The starting design is a nanobody that sits with all three of its binding loops against the bacterial large ribosomal subunit protein uL24, on a patch made of strands and neighbouring loops. Every structure and binding effect described here is computed, not measured.

Target sequence: MPKAKKKTIEPVRIRLKKNDMIEVISGKEKGKTGKILKVVREKNQVVVEKVNMIKRHTRPSPTTGQGGIVEKEAPLHISKVMLICPKCAEASPFRLTQTAEGKKARVCRHCKELIDG

Starting nanobody: QVQLVESGGGLVQAGGSLRLSCAASGFTSGNYNMAWFRRAPGKEREFVAAINWVFGKTYYADSVKGRFTISRDHAKNTVSLQMNSLRPEDTAVYYCAAGRPRYGLYGLPEGYDYWGQGTRVTVSA

Structure prediction before any mutation:
């Protein structure tokens, strides 16, 4: 067989960005929407505002006083979210294109508008 | 389950103003378009205005542009329609509708999965 079996999936380059609006498309958080606060590229995860909330007990200390329960957003794998296009408002896949200035930009596959402009 | 309840309808003189409100409950997703449609006696439903819940982008029928304003209130989970400079031809039953955004369908009844029972608006000469 002259060619190797092509079943290796290339690592997905994360094209989601801080401040993108996303919709959760699977799992217990399905249907929720929020803004990306942080992208964790090495784990293919995003932290989304007010999505996947967890409770964390803070220990009493001189800096925290009595301590308490705080809520914060836990990371979600990028496979569970989809970008909401700011032009058509659909949760939509997108593709990359190159602008006239040579910069890469994202294009919504549904409405065909530039997401980044 | 999703429920939409309209309020604010009534009788108003031409040139006057009226504010409609639509209370939404039971949504499990935050990504919706909400819209107002209207039906005059003997006519089909006509698109009036829509707003996207996430981004706040608005859409208007040409017949109401500049006179009507759709807005959303996240805290009250409501959508409102401010109707100014009313005309007798604005007389209709106004319906609140909601559905997931579908490109190209924001102005069509087929783009909406949930409907209120309507509130009557009568504009006298």
């Amino acid at each position: 067989m002259p060619k190797a079996k092509k079943k290796t999936i290339e690592p997905v380059r994360i094209r989601l960005k801080k401040n993108d609006m996303i919709e959760v498309i699977s799992g217990k958080e399905k249907g929720k929407t929020g803004k990306i606060l942080k992208v964790v590229r090495e784990k293919n995860q995003v932290v989304v505002e007010k999505v996947n909330m967890i409770k964390r007990h803070t220990r009493p200390s001189p800096t925290t006083g009595q301590g308490g329960i705080v809520e914060k957003e836990a990371p979600l794998h990028i496979s569970k979210v989809m970008l909401i296009c700011p032009k058509c408002a659909e949760a939509s896949p997108f593709r990359l294109t190159q602008t006239a200035e040579g910069k890469k930009a994202r294009v919504c596959r549904h409405c065909k508008e530039l997401i980044d402009g | 389950q999703v429920q939409l309840v309209e309020s604010g309808g009534g009788l108003v003189q031409a040139g006057g103003s009226l504010r409609l409100s639509c209370a939404a409950s039971g949504f499990t997703s935050g990504n919706y378009n909400m819209a107002w449609f209207r039906r005059a006696p003997g006519k089909e439903r006509e698109f009036v205005a829509a707003i996207n819940w996430v981004f706040g982008k608005t859409y208007y029928a040409d017949s109401v542009k500049g006179r009507f304003t759709i807005s959303r209130d996240h805290a009250k989970n409501t959508v409102s329609l401010q109707m100014n400079s009313l005309r007798p031809e604005d007389t209709a039953v106004y319906y609140c509708a909601a559905g997931r955004p579908r490109y190209g369908l924001y102005g069509l009844p087929e783009g909406y999965d949930y409907w209120g029972q309507g509130t009557r608006v009568t504009v006298s000469a």

Residues are numbered sequentially along each chain, without an antibody scheme. In the binder's CDR1, Asn31 lies against target Ile84 and hydrogen bonds to the backbone of Ala89. In CDR2, Asn52, Val54 and Phe55 cover a largely nonpolar surface that includes target Met21 and Ala89. In CDR3, Arg100 pairs with target Glu23, Pro101 meets target Ala89, and Tyr103 reaches target Glu90 and Cys111. Each mutant of the binder is built from, and compared with, the best design so far, called the reference.

Problem: Val54 touches target Met21, while Phe55 spreads across target Met21, Ile84, Cys85, Pro86 and Ala89. If Val54Ile+Phe55Pro were the only difference from the reference, would binding remain the same?

Solution: No, predicted binding falls sharply, and the mutant has no reliable placement on the target. Proline removes the aromatic ring and constrains the backbone, which may distort CDR2, though the extra bulk of Ile54 could also contribute.

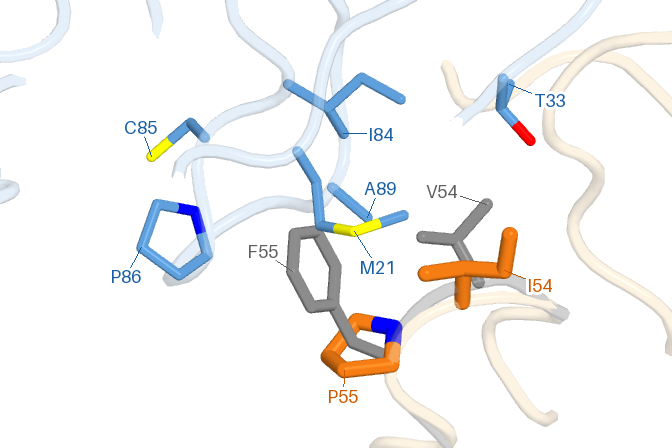
Val54Ile+Phe55Pro overlaid on the reference pose near target Met21, Ile84 and Pro86, with old side chains gray, new ones orange and target residues blue. These views use one predicted model apiece and draw its polar contacts as dashes; the text counts only contacts that most of the models share.

Problem: Val54His alone changes the small nonpolar residue resting on target Met21. Does this mutant enhance binding?

Solution: No, it is predicted to bind far more weakly, with no convincing bound arrangement. A larger, polar imidazole ring probably fits poorly against the methionine.

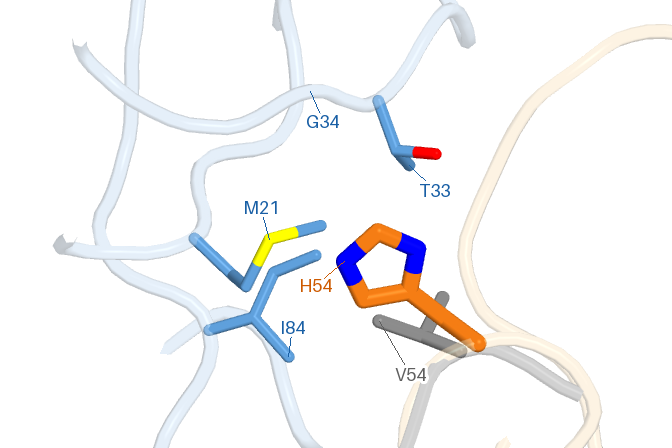
Val54His overlaid on the reference pose beside target Met21, Thr33 and Ile84.

Problem: Met34, in CDR1, makes no lasting contact with the target. Could you say whether Met34Val is a favourable change?

Solution: No, it is predicted to be unfavourable, and the docking becomes uncertain. Contacts do not explain this. The residue usually points into a nanobody's core, so a shorter, branched side chain may support the loop less well.

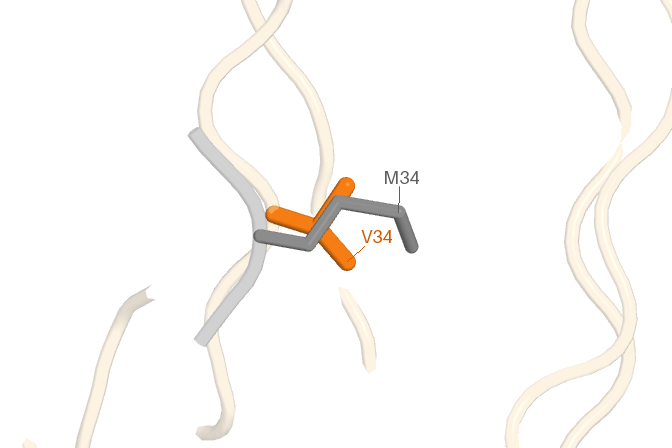
Met34Val, with no target residue near enough to draw.

Problem: Asn31 contacts target Ile84 and bonds to the backbone of target Ala89, a residue that the binder's Pro101 also touches. Would binding remain the same with Asn31Tyr+Pro101Ser?

Solution: No, computed binding drops steeply, leaving no dependable pose. Tyrosine is unlikely to reproduce the short amide's hydrogen bond, and serine gives up proline's rigidity. Either mutation, or both, could be responsible.

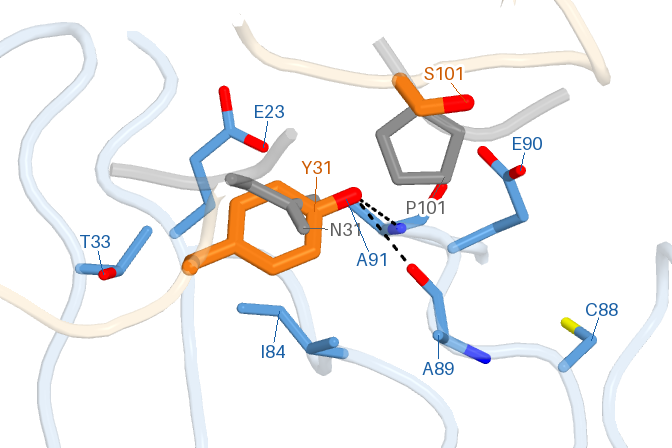
Asn31Tyr+Pro101Ser among target Ile84, Ala89 and Glu90.

Problem: Gly30 only grazes target Gly31 and Thr33. Tyr103 leans on target Cys111 and bonds through its own backbone to target Glu90. Does Gly30Thr+Tyr103Phe enhance binding?

Solution: No, predicted binding is essentially unaltered, so the reference stays. Thr30 gains a backbone-to-backbone hydrogen bond with target Gly31 and a hydrogen bond to Thr33. Phe103 keeps the tyrosine's contacts, suggesting that they do not need its hydroxyl. The new bonds may merely repay the cost of displacing water, or the two mutations may offset each other.

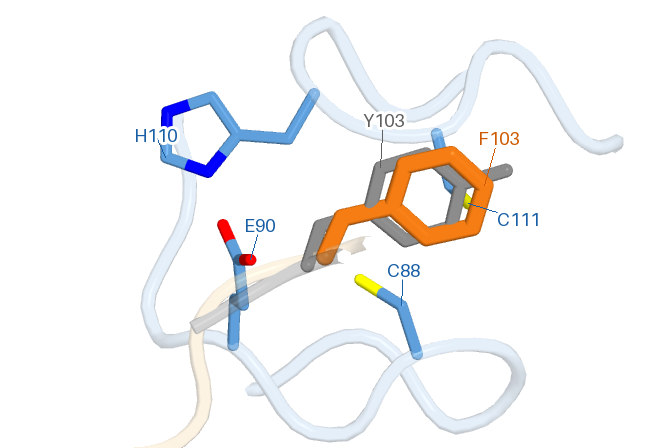
Tyr103Phe beside target Cys88, Glu90, His110 and Cys111.

Problem: Thr28, in CDR1, has no consistent partner on the target. Is Thr28Asp a favourable change?

Solution: No, the prediction is unfavourable, and the nanobody's position becomes unclear. No lost contact accounts for it, although an added negative charge might disturb the loop's preferred shape.

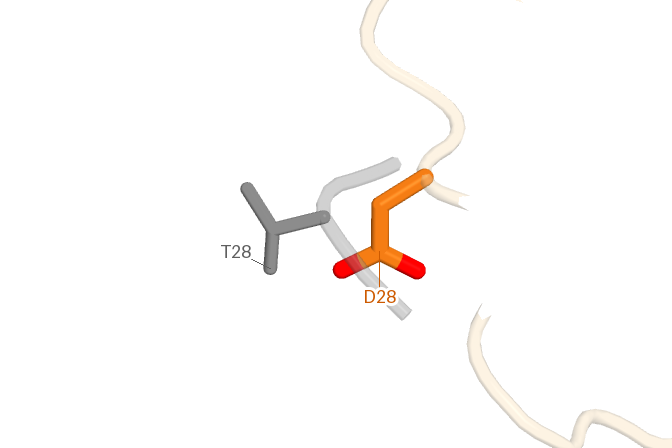
Thr28Asp overlaid on the reference pose, with no target residue close enough to show.

Problem: Phe55 covers the target's nonpolar patch around Pro86, and Tyr103 meets target Glu90 and Cys111. If Phe55Ser+Tyr103Arg replaced both rings, would binding hold steady?

Solution: No, it is expected to decrease greatly, and no trustworthy complex emerges. Arginine might look like a partner for Glu90, but the existing bond uses the binder's backbone. Losing nonpolar packing at both sites is a plausible cause, though their effects cannot be separated.

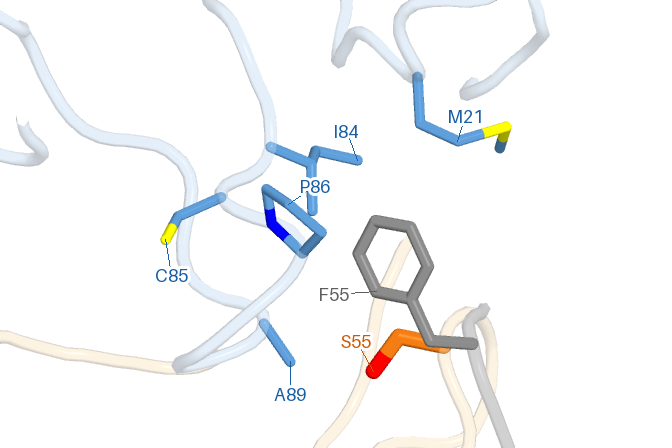
Phe55Ser facing target Met21, Ile84, Cys85, Pro86 and Ala89.

Problem: Gly30, having no side chain, only brushes target Gly31 and Thr33. Does Gly30Gln enhance binding?

Solution: Yes, predicted binding improves, and this mutant becomes the reference. Gln30 forms a backbone-to-backbone hydrogen bond with target Gly31, lies along Lys32 and Thr33, and bonds to both the backbone and side chain of Thr33. The binder's Ser29 also gains a hydrogen bond to target Glu23. Glutamine's length and amide tip probably let it engage this strand more fully than threonine does.

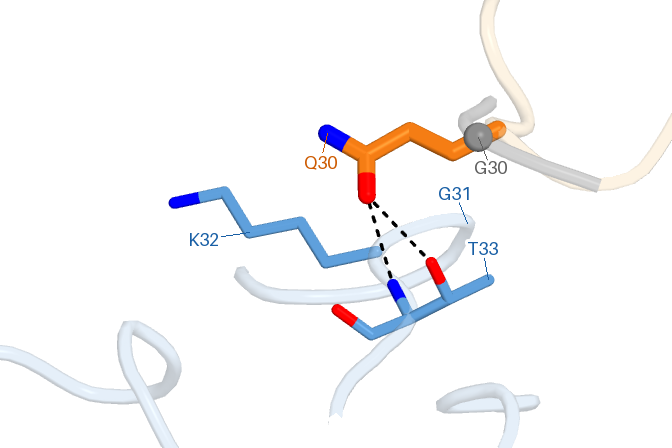
Gly30Gln alongside target Gly31, Lys32 and Thr33.

Problem: Lys57, in CDR2, makes glancing contact with another positive residue, target Lys87. Would you call Lys57Asn favourable?

Solution: No, it is computed to be unfavourable, even though Asn57 gains a hydrogen bond to the backbone of target Pro86. The contacts leave the loss unexplained, but stripping water from the amide may cost more than the bond returns.

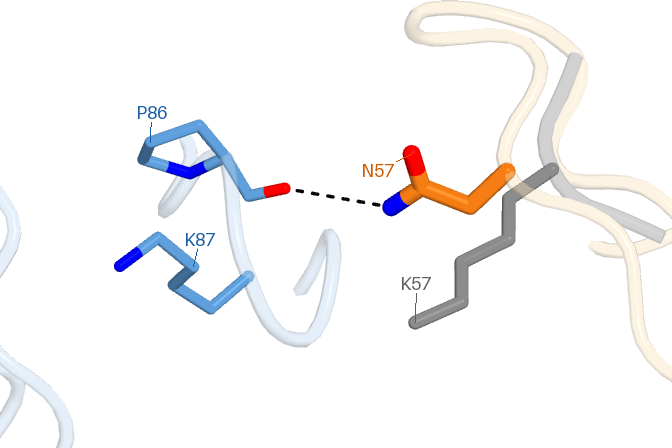
Lys57Asn near target Pro86 and Lys87.

Problem: Asn31 sits against target Ile84 and bonds to the Ala89 backbone. If Asn31His were the only change, would binding remain the same?

Solution: No, modelled binding is far weaker, without a settled pose. Histidine can form hydrogen bonds too, but its ring probably needs more room and places its polar atoms differently.

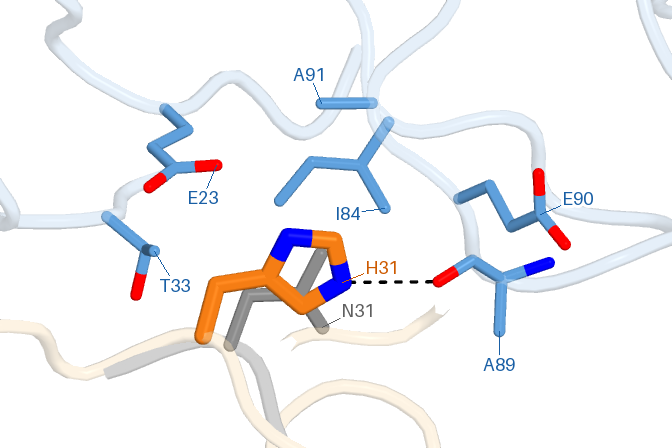
Asn31His surrounded by target Glu23, Thr33, Ile84 and Ala89.

Problem: Ser29 now hydrogen bonds to target Glu23. Does Ser29Leu enhance binding?

Solution: No, it greatly reduces predicted binding, and the mutant cannot be placed with confidence. Leucine has no hydroxyl to offer and would probably crowd the charged carboxylate with a greasy side chain.

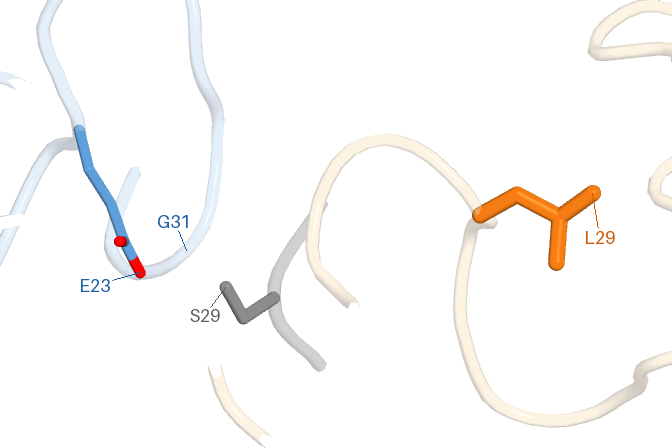
Ser29Leu overlaid on the reference pose by target Glu23 and Gly31.

Problem: Asn31Lys puts a long, positive side chain where asparagine meets target Ile84 and the Ala89 backbone. Would binding stay the same?

Solution: No, it is predicted to fall a long way, with no credible docking. Although target Glu23 is nearby, any attraction apparently fails to compensate. Lysine, histidine and tyrosine are all larger than asparagine, which suggests a tight site suited to a compact amide.

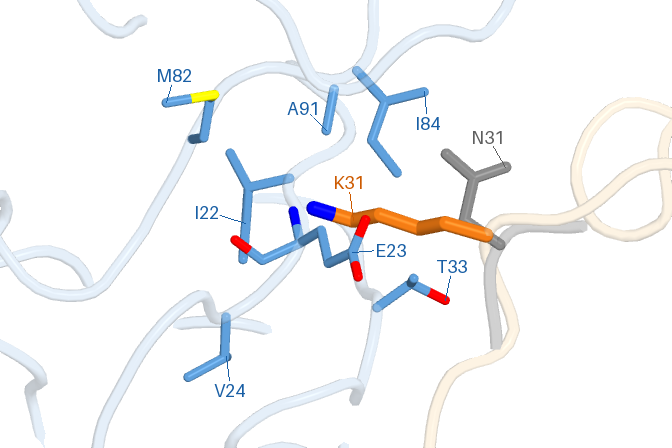
Asn31Lys overlaid on the reference pose among target Glu23, Thr33, Met82 and Ile84.

Problem: In the current reference, Tyr103 touches target Cys88 and Cys111 and keeps its backbone bond to Glu90. The binder's Leu108 has no persistent target contact. Would Tyr103Leu+Leu108Lys leave binding unchanged?

Solution: No, predicted binding increases, and both mutations are carried forward. Leu103 retains the Glu90 bond and Cys111 contact but leaves Cys88, while Lys108 still has no steady partner. The binder's Asn52 loses touch with target Ala89. These contacts do not explain the gain, and neither mutation can claim it alone.

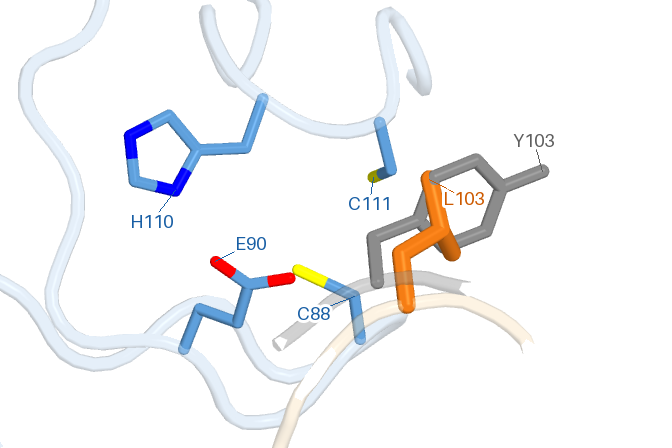
Tyr103Leu next to target Cys88, Glu90, His110 and Cys111.

Problem: Arg100 forms a salt bridge with target Glu23, and Arg102 skims target Glu90. Does Arg100Ser+Arg102Ser enhance binding?

Solution: No, expected binding is much reduced, and no clear pose remains. Serine has neither the reach nor the charge to pair with these glutamates as arginine can. The lost salt bridge is a likely cause, but Arg102 may matter too.

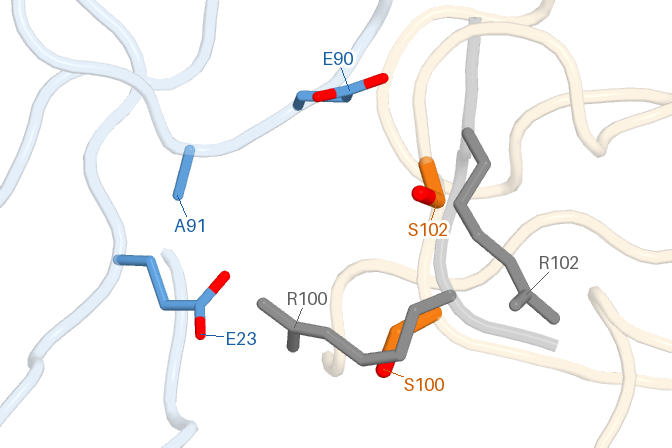
Arg100Ser+Arg102Ser opposite target Glu23, Glu90 and Ala91.

Problem: Phe55 still spans target Met21, Ile84, Cys85, Pro86 and Ala89. Could you say whether Phe55Ile is favourable?

Solution: Yes, it is predicted to be favourable, and the mutant becomes the reference. Ile55 touches only Pro86 and Ala89, but the binder's Asn52 regains target Ala89 and its Lys57 settles against target Lys87. A smaller side chain may let CDR2 seat better, provided it stays nonpolar, unlike serine, and avoids proline's backbone constraint.

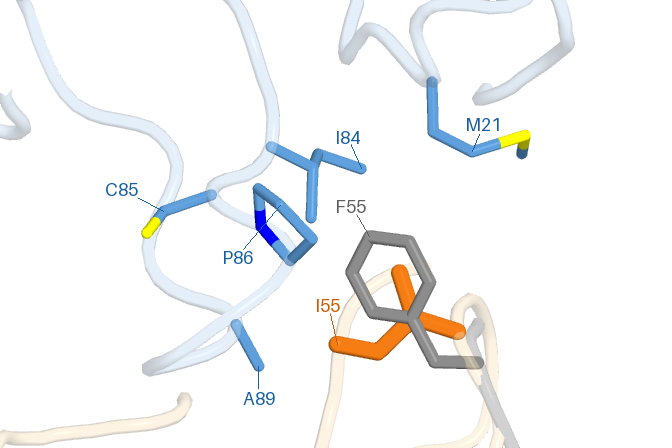
Phe55Ile with target Met21, Ile84, Cys85, Pro86 and Ala89.

Problem: Leu103 rests on target Cys111 and bonds through its backbone to Glu90. If Leu103Tyr restored the original ring, would binding remain the same?

Solution: Yes, computed binding is about the same, and the reference keeps leucine. Tyr103 preserves both interactions and adds contact with target His110, to no evident benefit. This hints that Lys108 contributes to the earlier paired gain, though it is never tested alone.

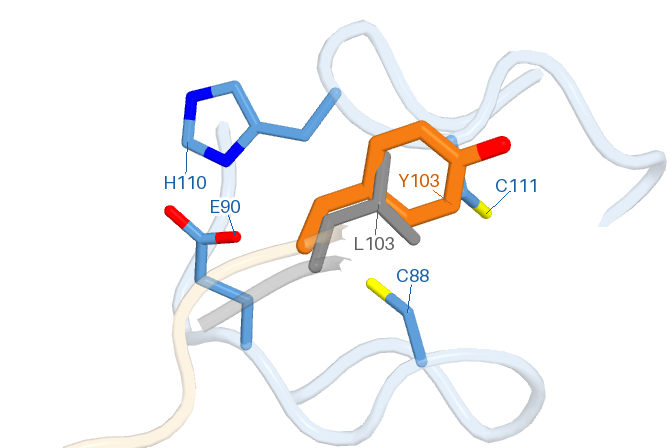
Leu103Tyr beside target Cys88, Glu90, His110 and Cys111.

The best design overall carries Gly30Gln+Phe55Ile+Tyr103Leu+Leu108Lys. It is predicted to bind far better than the starting nanobody, with moderate confidence in the modelled interface.

Final sequence: QVQLVESGGGLVQAGGSLRLSCAASGFTSQNYNMAWFRRAPGKEREFVAAINWVIGKTYYADSVKGRFTISRDHAKNTVSLQMNSLRPEDTAVYYCAAGRPRLGLYGKPEGYDYWGQGTRVTVSA

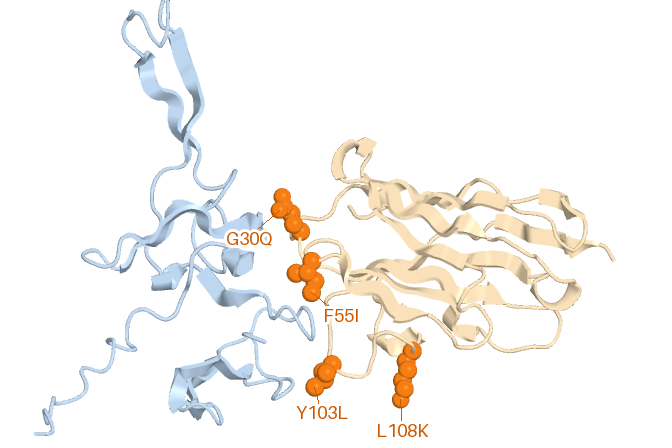
The final complex, with the target pale blue, the binder pale orange and side chains that differ from the start as orange spheres.

Against this target, the predictions favour a polar CDR1: a small hydrogen bond donor at binder position 29 for target Glu23, glutamine at 30 for the stretch from target Gly31 to Thr33, and asparagine at 31 for the target's Ala89 backbone. In CDR2, they favour compact nonpolar side chains at 54 and 55 over target Met21, Ile84, Pro86 and Ala89, with lysine kept at 57. In CDR3, they favour keeping the arginines, with Arg100 facing target Glu23. Position 103 bonds through its backbone and appears to accept either leucine or an aromatic ring against target Cys111.

The changes to avoid, by the same predictions, are bulky residues at binder positions 29 and 31, histidine at 54 and, on evidence from paired mutations only, proline or serine at 55. Residues without steady target contacts deserve care too, since Thr28Asp and Met34Val each weaken predicted binding.